The target was a ligand-binding SRPBCC domain-containing protein from Actinomycetes.

Target sequence: MSHPVIVEHSSIAAAEPTDVWTRITDPAGINDELSPLLAMRMPRRMRGTTVDRVPVGEPLGKAPLLLFGVLPVDYDALTIAELEPGRRFHEKSTMLTMHRWEHERTLTAAGPGRTRVHDRLTMELRAPLARLPYGHELARRIVTGLFEHRHRRLARHFAGVVCS

Starting minibinder sequence: GELERLKAKIKEATKAWKKAVKKMMKAFKKLRESGTEEAADENEDKLEHWMEKANDAFYAFLYYSFAYLEALAQ

Predicted structure:
Amino acid sequence: MSHPVIVEHSSIAAAEPTDVWTRITDPAGINDELSPLLAMRMPRRMRGTTVDRVPVGEPLGKAPLLLFGVLPVDYDALTIAELEPGRRFHEKSTMLTMHRWEHERTLTAAGPGRTRVHDRLTMELRAPLARLPYGHELARRIVTGLFEHRHRRLARHFAGVVCS
Amino acid sequence: GELERLKAKIKEATKAWKKAVKKMMKAFKKLRESGTEEAADENEDKLEHWMEKANDAFYAFLYYSFAYLEALAQ
Repeated sequence: MSHPVIVEHSSIAAAEPTDVWTRITDPAGINDELSPLLAMRMPRRMRGTTVDRVPVGEPLGKAPLLLFGVLPVDYDALTIAELEPGRRFHEKSTMLTMHRWEHERTLTAAGPGRTRVHDRLTMELRAPLARLPYGHELARRIVTGLFEHRHRRLARHFAGVVCS
Repeated sequence: GELERLKAKIKEATKAWKKAVKKMMKAFKKLRESGTEEAADENEDKLEHWMEKANDAFYAFLYYSFAYLEALAQ
């Protein structure tokens, strides 16, 4: 019996929820959040479209994750399990390293020109990795750092839009 | 004996890992160089295949390494 590792992070973006939603569902926006640490090659069923226009509940394909854009280190076998346009999506996926990877992102209006972005990540390492000393703690630290980075980049994006 | 068998399995997994990583990087390079949708799809399939093979080999390496350490403790 294993317990999943759960990581949560919230921040405020200086934009209306509609503008934030457009950014975070666009592959270019997703990759800007990940940059320069990772790049994601979108799965075939998401090519030329956005997260909120894919078939819900259907596997979209495998999305390689590229460390610094050059080294394939994992892939996300991506499914968007639930979608509330303009407000929330819930990814339920598998990876080479994880038999369970869930990412839920929720937007809440936080006053004029302000949106709260909340991320909840749920993960379970595959058995060989789960046996490593500190494997779950390392995974927790990596994902925590990644999402702190993503939130900083997202916030910076909207702060820069106002004033170019 | 058992320790020697396990060392051989670890060596086998390491060789499989090195081969898979090499093929994975070759497929990724070809994917970046693809000039058509058909070529890109083919190279994406190869990339995914060799990523899976590299992962399989790494898991075998871990499995036999743990078994080796357990056998040493006996």

All structures and effects described here were computed, and none was measured experimentally.

## Mutant 1: Met51

With valine in place of the binder's Met51, predicted affinity declined sharply from the starting design, the initial baseline. Met51, on the second helix, had nestled among target Pro72, Asp74, Tyr75 and Leu96. The mutant could not be placed reliably on the target, suggesting that short, branched valine could not reproduce methionine's fit.

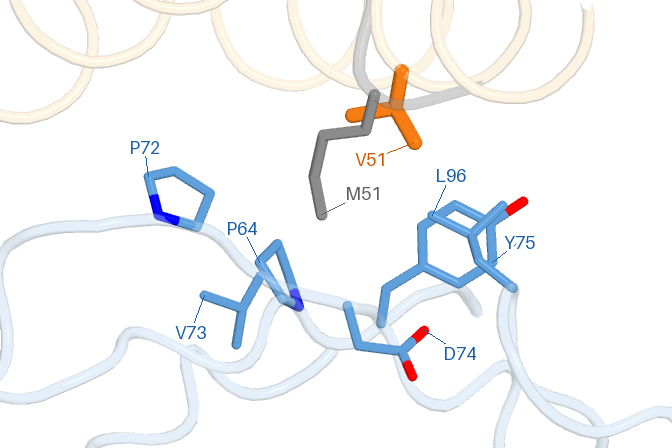
Valine (orange) in place of Met51 (gray), overlaid on the baseline pose, with target residues including Pro72, Tyr75 and Leu96 in blue. Here and below, any dashes link polar atoms that lie close in one sampled model; the text goes by what most predictions agree on, which may be fewer bonds.

## Mutant 2: Phe28

With isoleucine in place of Phe28, the binder was predicted to bind about as tightly as the baseline. The first-helix phenylalanine had touched target Leu66, Val70 and Pro72, whereas isoleucine reached only Leu66. Other contacts were gained and lost elsewhere, and the ring appeared dispensable. Phe28 was retained.

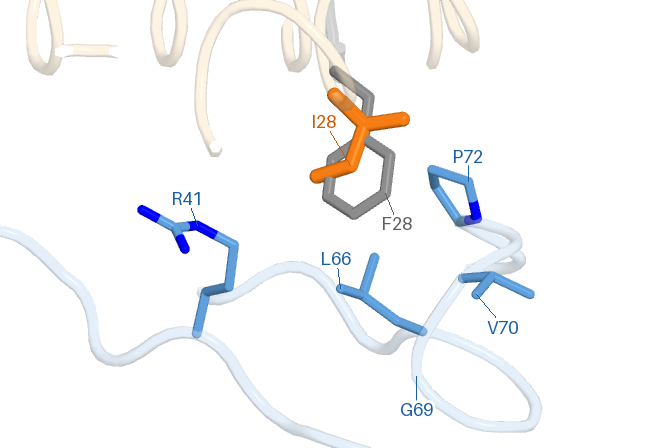
Isoleucine in place of Phe28, with target Leu66, Val70 and Pro72.

## Mutant 3: Asn55

For the mutant with glycine in place of Asn55, modelled binding deteriorated. Asn55 had rested against target Leu96, and without it no dependable binding arrangement emerged. Glycine lacks a side chain and tends to loosen helices, either of which may have contributed. The swap was discarded.

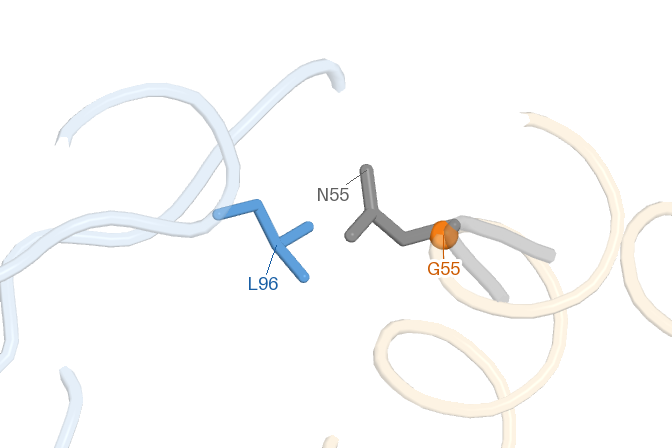
Glycine in place of Asn55, with target Leu96.

## Mutant 4: Asp41

Per the model, threonine in place of Asp41 probably impaired recognition of the target. Asp41 had formed salt bridges with target Arg44 and Arg47, plus a backbone hydrogen bond with Arg44. Neutral threonine only grazed Arg44, which pointed to a need for negative charge beside these arginines. Asp41 stayed.

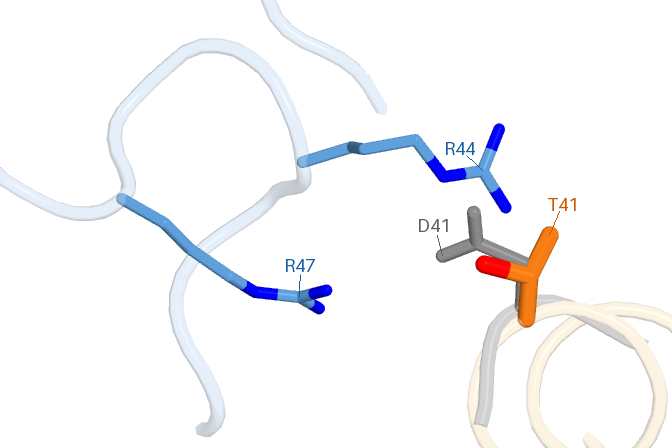
Threonine in place of Asp41, with target Arg44 and Arg47.

## Mutant 5: Met51

With tryptophan in place of Met51, computed affinity fell steeply. The model gave no trustworthy complex from which to read new contacts. The rigid indole was plausibly too bulky for the space methionine had occupied between target Pro72, Tyr75 and Leu96. The baseline was unchanged.

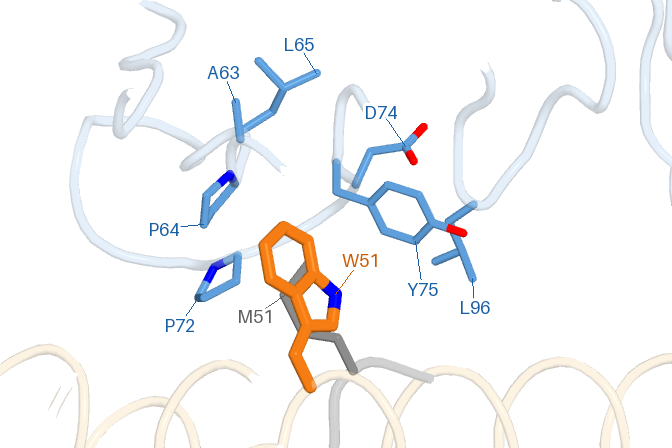
Tryptophan in place of Met51, with target Pro64, Pro72, Asp74, Tyr75 and Leu96.

## Mutant 6: Leu62

With valine in place of Leu62, the binder was expected to hold the target about as tightly as before. Valine preserved the contact with target Pro128 and added Leu132, while binder Asp41 lost its salt bridge to target Arg47 and binder Leu47 left target Pro64. These changes may have offset one another, and Leu62 was kept.

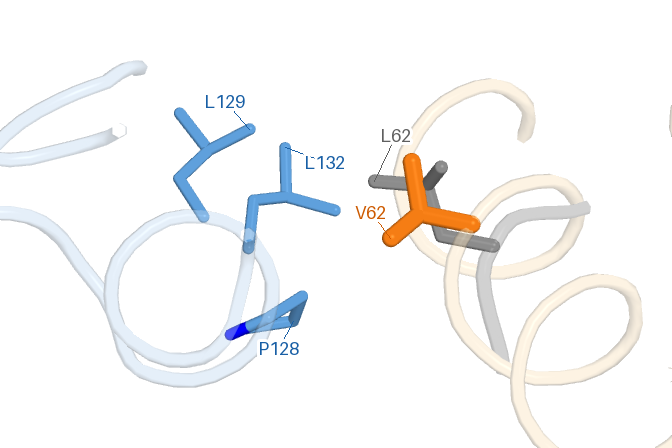
Valine in place of Leu62, with target Pro128, Leu129 and Leu132.

## Mutant 7: Tyr59

For the mutant with asparagine in place of Tyr59, predicted binding improved. Tyrosine had hydrogen-bonded to the backbone of target Leu96 and lain against Arg126, Pro128 and Leu129. The smaller, polar asparagine touched only Pro128, so the contacts did not explain the gain. This mutant became the baseline.

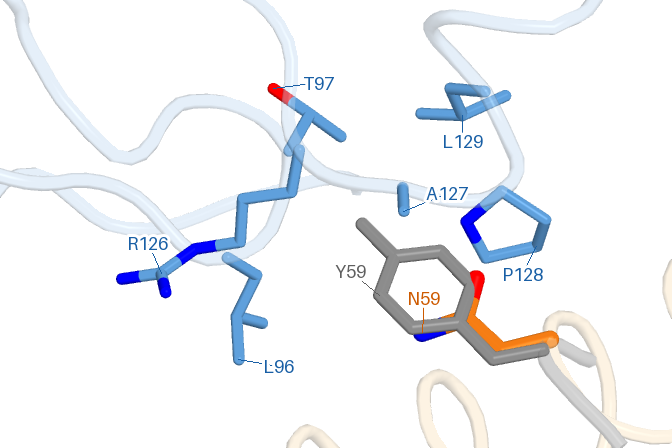
Asparagine in place of Tyr59, with target Leu96, Arg126, Pro128 and Leu129.

## Mutant 8: Leu31

According to the model, phenylalanine in place of Leu31 probably weakened recognition. Either side chain leaned from the first helix onto target Arg41, leaving no clear cause in the contacts, although the ring may have been harder to accommodate. Leu31 was retained.

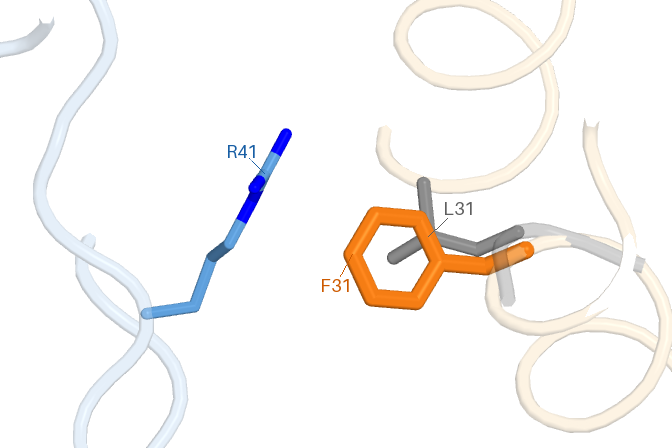
Phenylalanine in place of Leu31, with target Arg41.

## Mutant 9: Leu62

With tyrosine in place of Leu62, predicted affinity declined. Like valine, tyrosine kept target Pro128 and added Leu132, but here binder Glu70 lost its salt bridge with target Arg131. The larger side chain may have disturbed how the end of the second helix met the target. The swap was dropped.

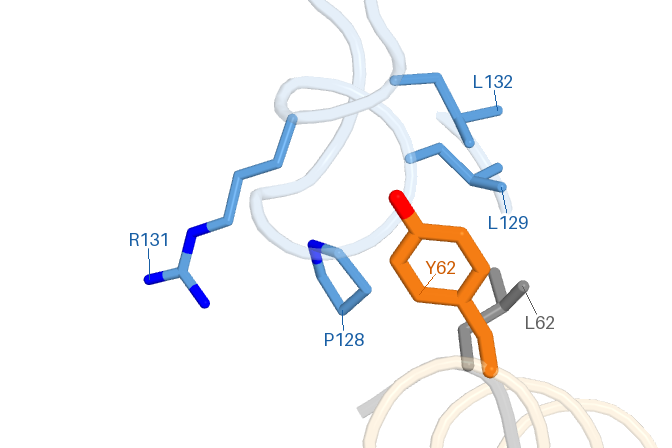
Tyrosine in place of Leu62, with target Pro128, Arg131 and Leu132.

## Mutant 10: Met51

With phenylalanine in place of Met51, the binder was predicted to bind far less tightly. Its position on the target became uncertain. Hydrophobicity alone seemed insufficient beside target Pro72 and Tyr75, perhaps because a flat ring cannot bend as methionine does. Met51 remained.

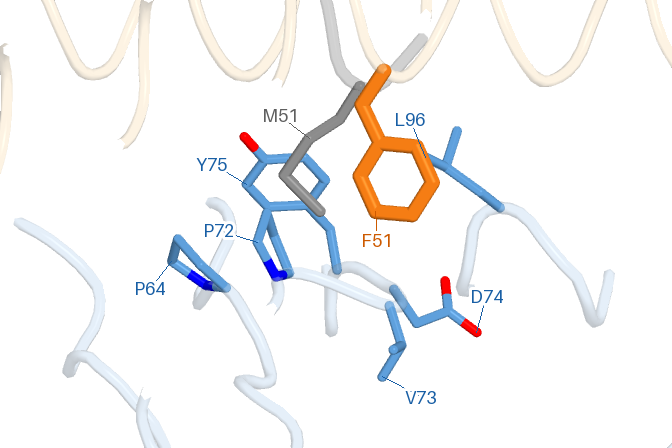
Phenylalanine in place of Met51, with target Pro72, Asp74, Tyr75 and Leu96.

## Mutant 11: Phe28

For the mutant with leucine in place of Phe28, modelled binding persisted essentially unchanged. Leucine held on to target Pro72 but gave up Leu66 and Val70. In possible compensation, binder Arg32 hydrogen-bonded to the backbone of target Gly69, and binder Met51 reached target Pro64. The baseline kept Phe28.

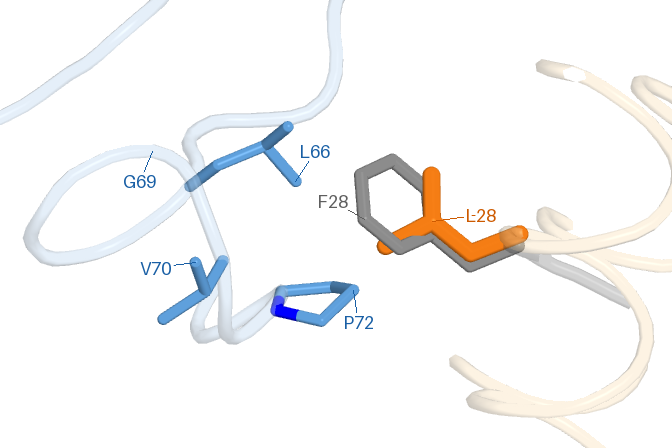
Leucine in place of Phe28, with target Leu66, Gly69, Val70 and Pro72.

## Mutant 12: Met51

Per the model, aspartate in place of Met51 probably impaired recognition severely. No reliable bound structure was obtained. Aspartate would put a short, charged group into a largely nonpolar site and near the like charge of target Asp74, a likely mismatch in both shape and chemistry. The swap was rejected.

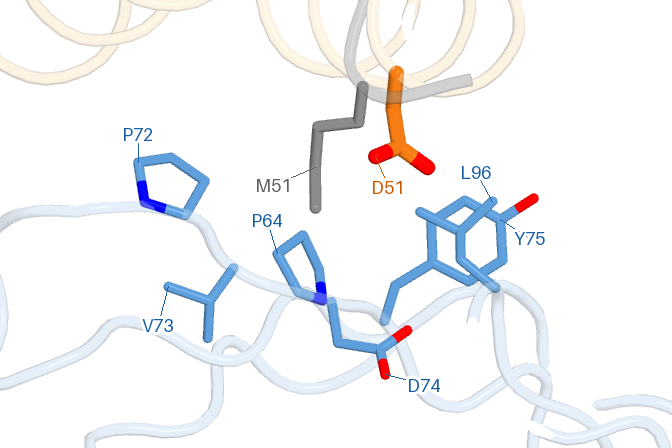
Aspartate in place of Met51, overlaid on the baseline pose, with target Pro72, Asp74, Tyr75 and Leu96.

## Mutant 13: Glu37

With leucine in place of Glu37, computed affinity improved. Glu37, near the start of the second helix, had made no lasting contact, whereas leucine lay against target Arg47. Arginine's hydrocarbon stem can support nonpolar packing, which may have outweighed the loss of binder Glu44's salt bridges to target Arg44 and Arg47. Leu37 joined Asn59 in the baseline.

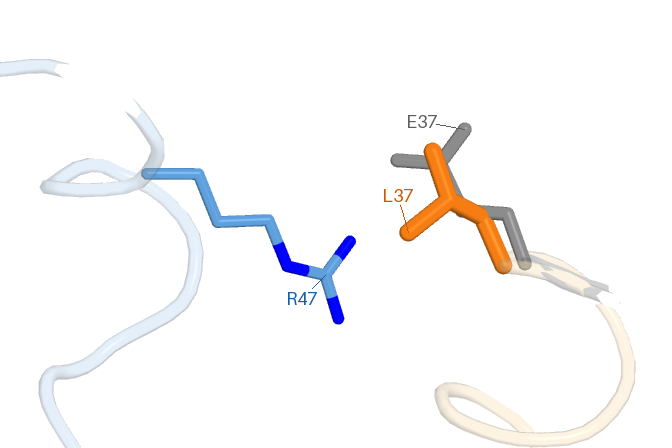
Leucine in place of Glu37, with target Arg47.

## Mutant 14: Met51

With leucine in place of Met51, the binder was expected to bind less tightly. Leucine maintained the contacts with target Pro72, Asp74, Tyr75 and Leu96 and added Val73. Its resemblance to methionine in size and hydrophobicity probably limited the damage, though its branched shape may have fitted less well. Met51 was kept.

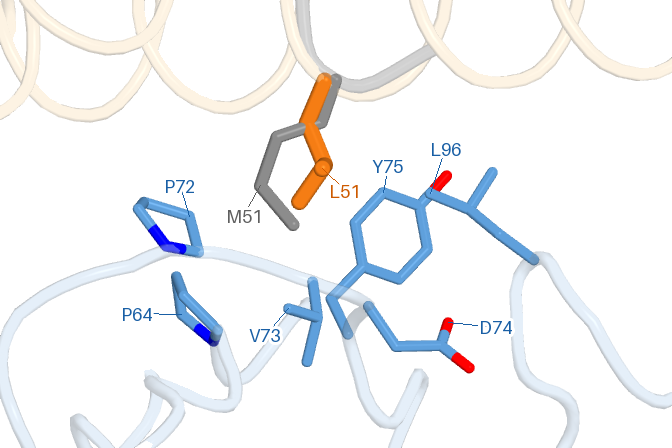
Leucine in place of Met51, with target Pro72, Val73, Asp74, Tyr75 and Leu96.

## Mutant 15: Phe66

For the mutant with glutamate in place of Phe66, predicted binding deteriorated. In the baseline, the ring had covered target Pro128, Arg131 and Leu132. Glutamate instead formed a salt bridge with Arg131, while binder Glu70 lost its own. Binder Glu44 regained its bridge to target Arg44, but this apparently did not repay the lost packing. Phe66 stayed.

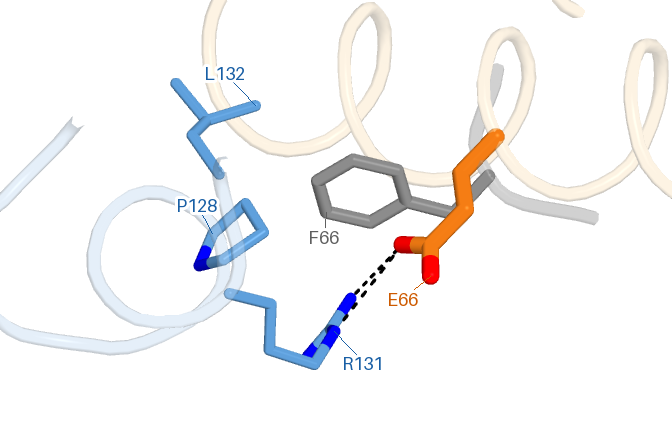
Glutamate in place of Phe66, with target Pro128, Arg131 and Leu132.

## Mutant 16: Glu52

In the model, isoleucine in place of Glu52 probably impaired recognition. Glu52 had paired with target Lys62 and both hydrogen-bonded to and rested on target Tyr75. Isoleucine merely brushed Tyr75 and Leu96. Salt bridges gained from binder Glu48 to target Lys62 and from binder Glu44 to target Arg44 seemed an inadequate substitute, and the swap was discarded.

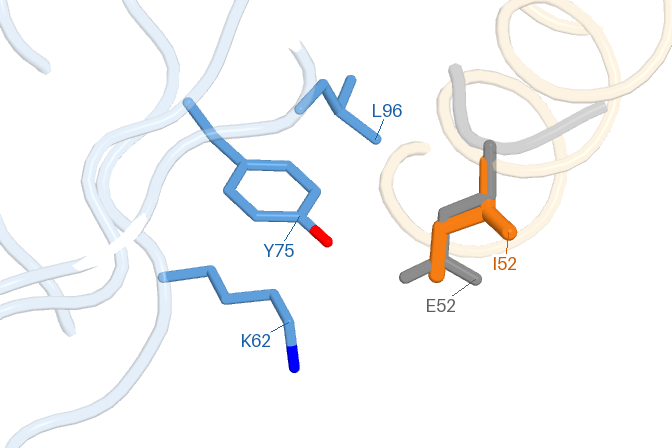
Isoleucine in place of Glu52, with target Lys62, Tyr75 and Leu96.

## Mutant 17: Met51

With tyrosine in place of Met51, predicted affinity dropped sharply. As with the other aromatic residues, the model could not settle on a binding mode, consistent with a site around target Pro72 and Tyr75 that was ill suited to rigid rings. The baseline stood.

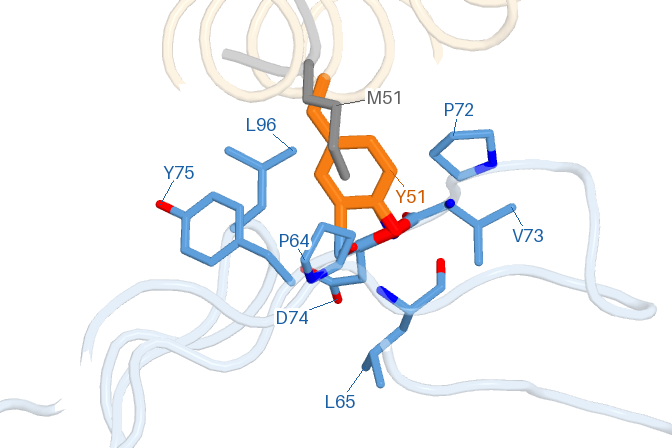
Tyrosine in place of Met51, with target Pro64, Pro72, Asp74, Tyr75 and Leu96.

## Mutant 18: Glu48

With isoleucine in place of Glu48, the binder was predicted to bind far more tightly. Glu48 had lain against target Lys62 without forming a salt bridge. Isoleucine kept that contact and extended to target Pro64 and Tyr75, while binder Glu44 recovered its bridge to target Arg44. The swap probably exchanged an underused charge for a wider hydrophobic patch one helical turn from binder Met51. It was carried forward.

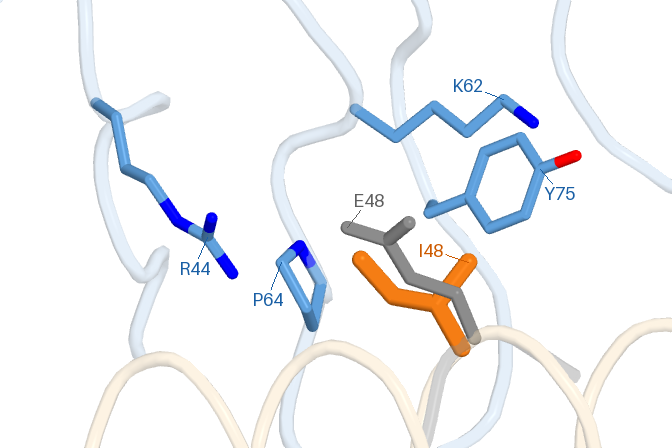
Isoleucine in place of Glu48, with target Arg44, Lys62, Pro64 and Tyr75.

## Mutant 19: Leu37

For the mutant with phenylalanine in place of Leu37, modelled binding remained about the same. Phenylalanine contacted target Arg47 just as leucine had, suggesting that extra bulk added little once a nonpolar side chain was present. Leu37 was retained.

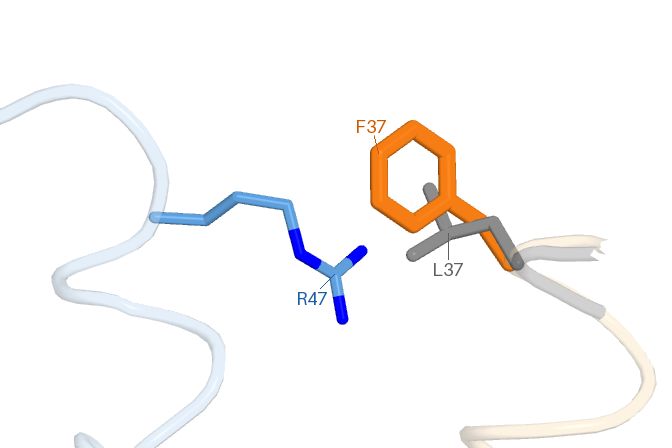
Phenylalanine in place of Leu37, with target Arg47.

## Resulting design

The best design of the series carried leucine in place of Glu37, isoleucine in place of Glu48 and asparagine in place of Tyr59. It was predicted to bind far better than the starting design, and its interface was modelled with confidence.

Final sequence: GELERLKAKIKEATKAWKKAVKKMMKAFKKLRESGTLEAADENEDKLIHWMEKANDAFNAFLYYSFAYLEALAQ

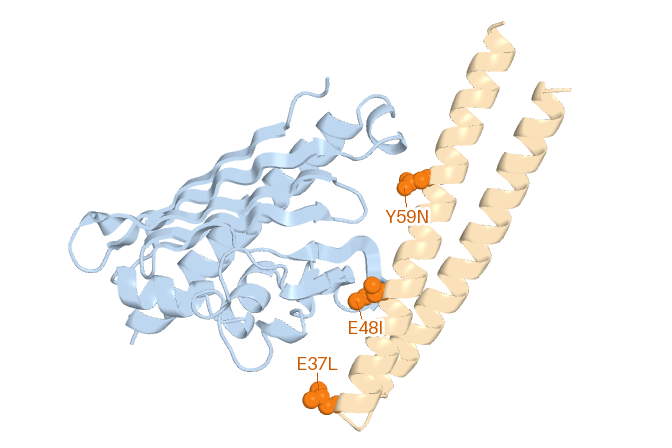
The whole final complex, with the target in pale blue, the binder in pale orange, and binder Leu37, Ile48 and Asn59 as orange spheres.

## What the predictions favored

The predictions favored a nonpolar center on the binder's second helix, with Ile48 against target Lys62, Pro64 and Tyr75, and Met51 among target Pro72, Asp74, Tyr75 and Leu96. Position 51 appeared to need methionine's long, flexible chain: leucine was worse, and valine, aspartate and the aromatic residues were far worse.

Around that center, acidic side chains were favored where they formed salt bridges, as Asp41 did with target Arg44 and Arg47, and Glu52 with target Lys62. A nearby positive charge was not sufficient reason for an acid, since hydrophobic residues outperformed glutamate at binder positions 37, 48 and 66. Leucine and phenylalanine served equally at 37, and phenylalanine suited the patch of target Pro128, Arg131 and Leu132 opposite 66.

Binder position 28 accepted phenylalanine, isoleucine or leucine, and position 62 accepted leucine or valine. The model preferred asparagine to glycine at 55 and to tyrosine at 59. Beyond replacing Met51 or removing the paired acids at 41 and 52, the predictions also argued against adding aromatic bulk, whether phenylalanine at 31 or tyrosine at 62.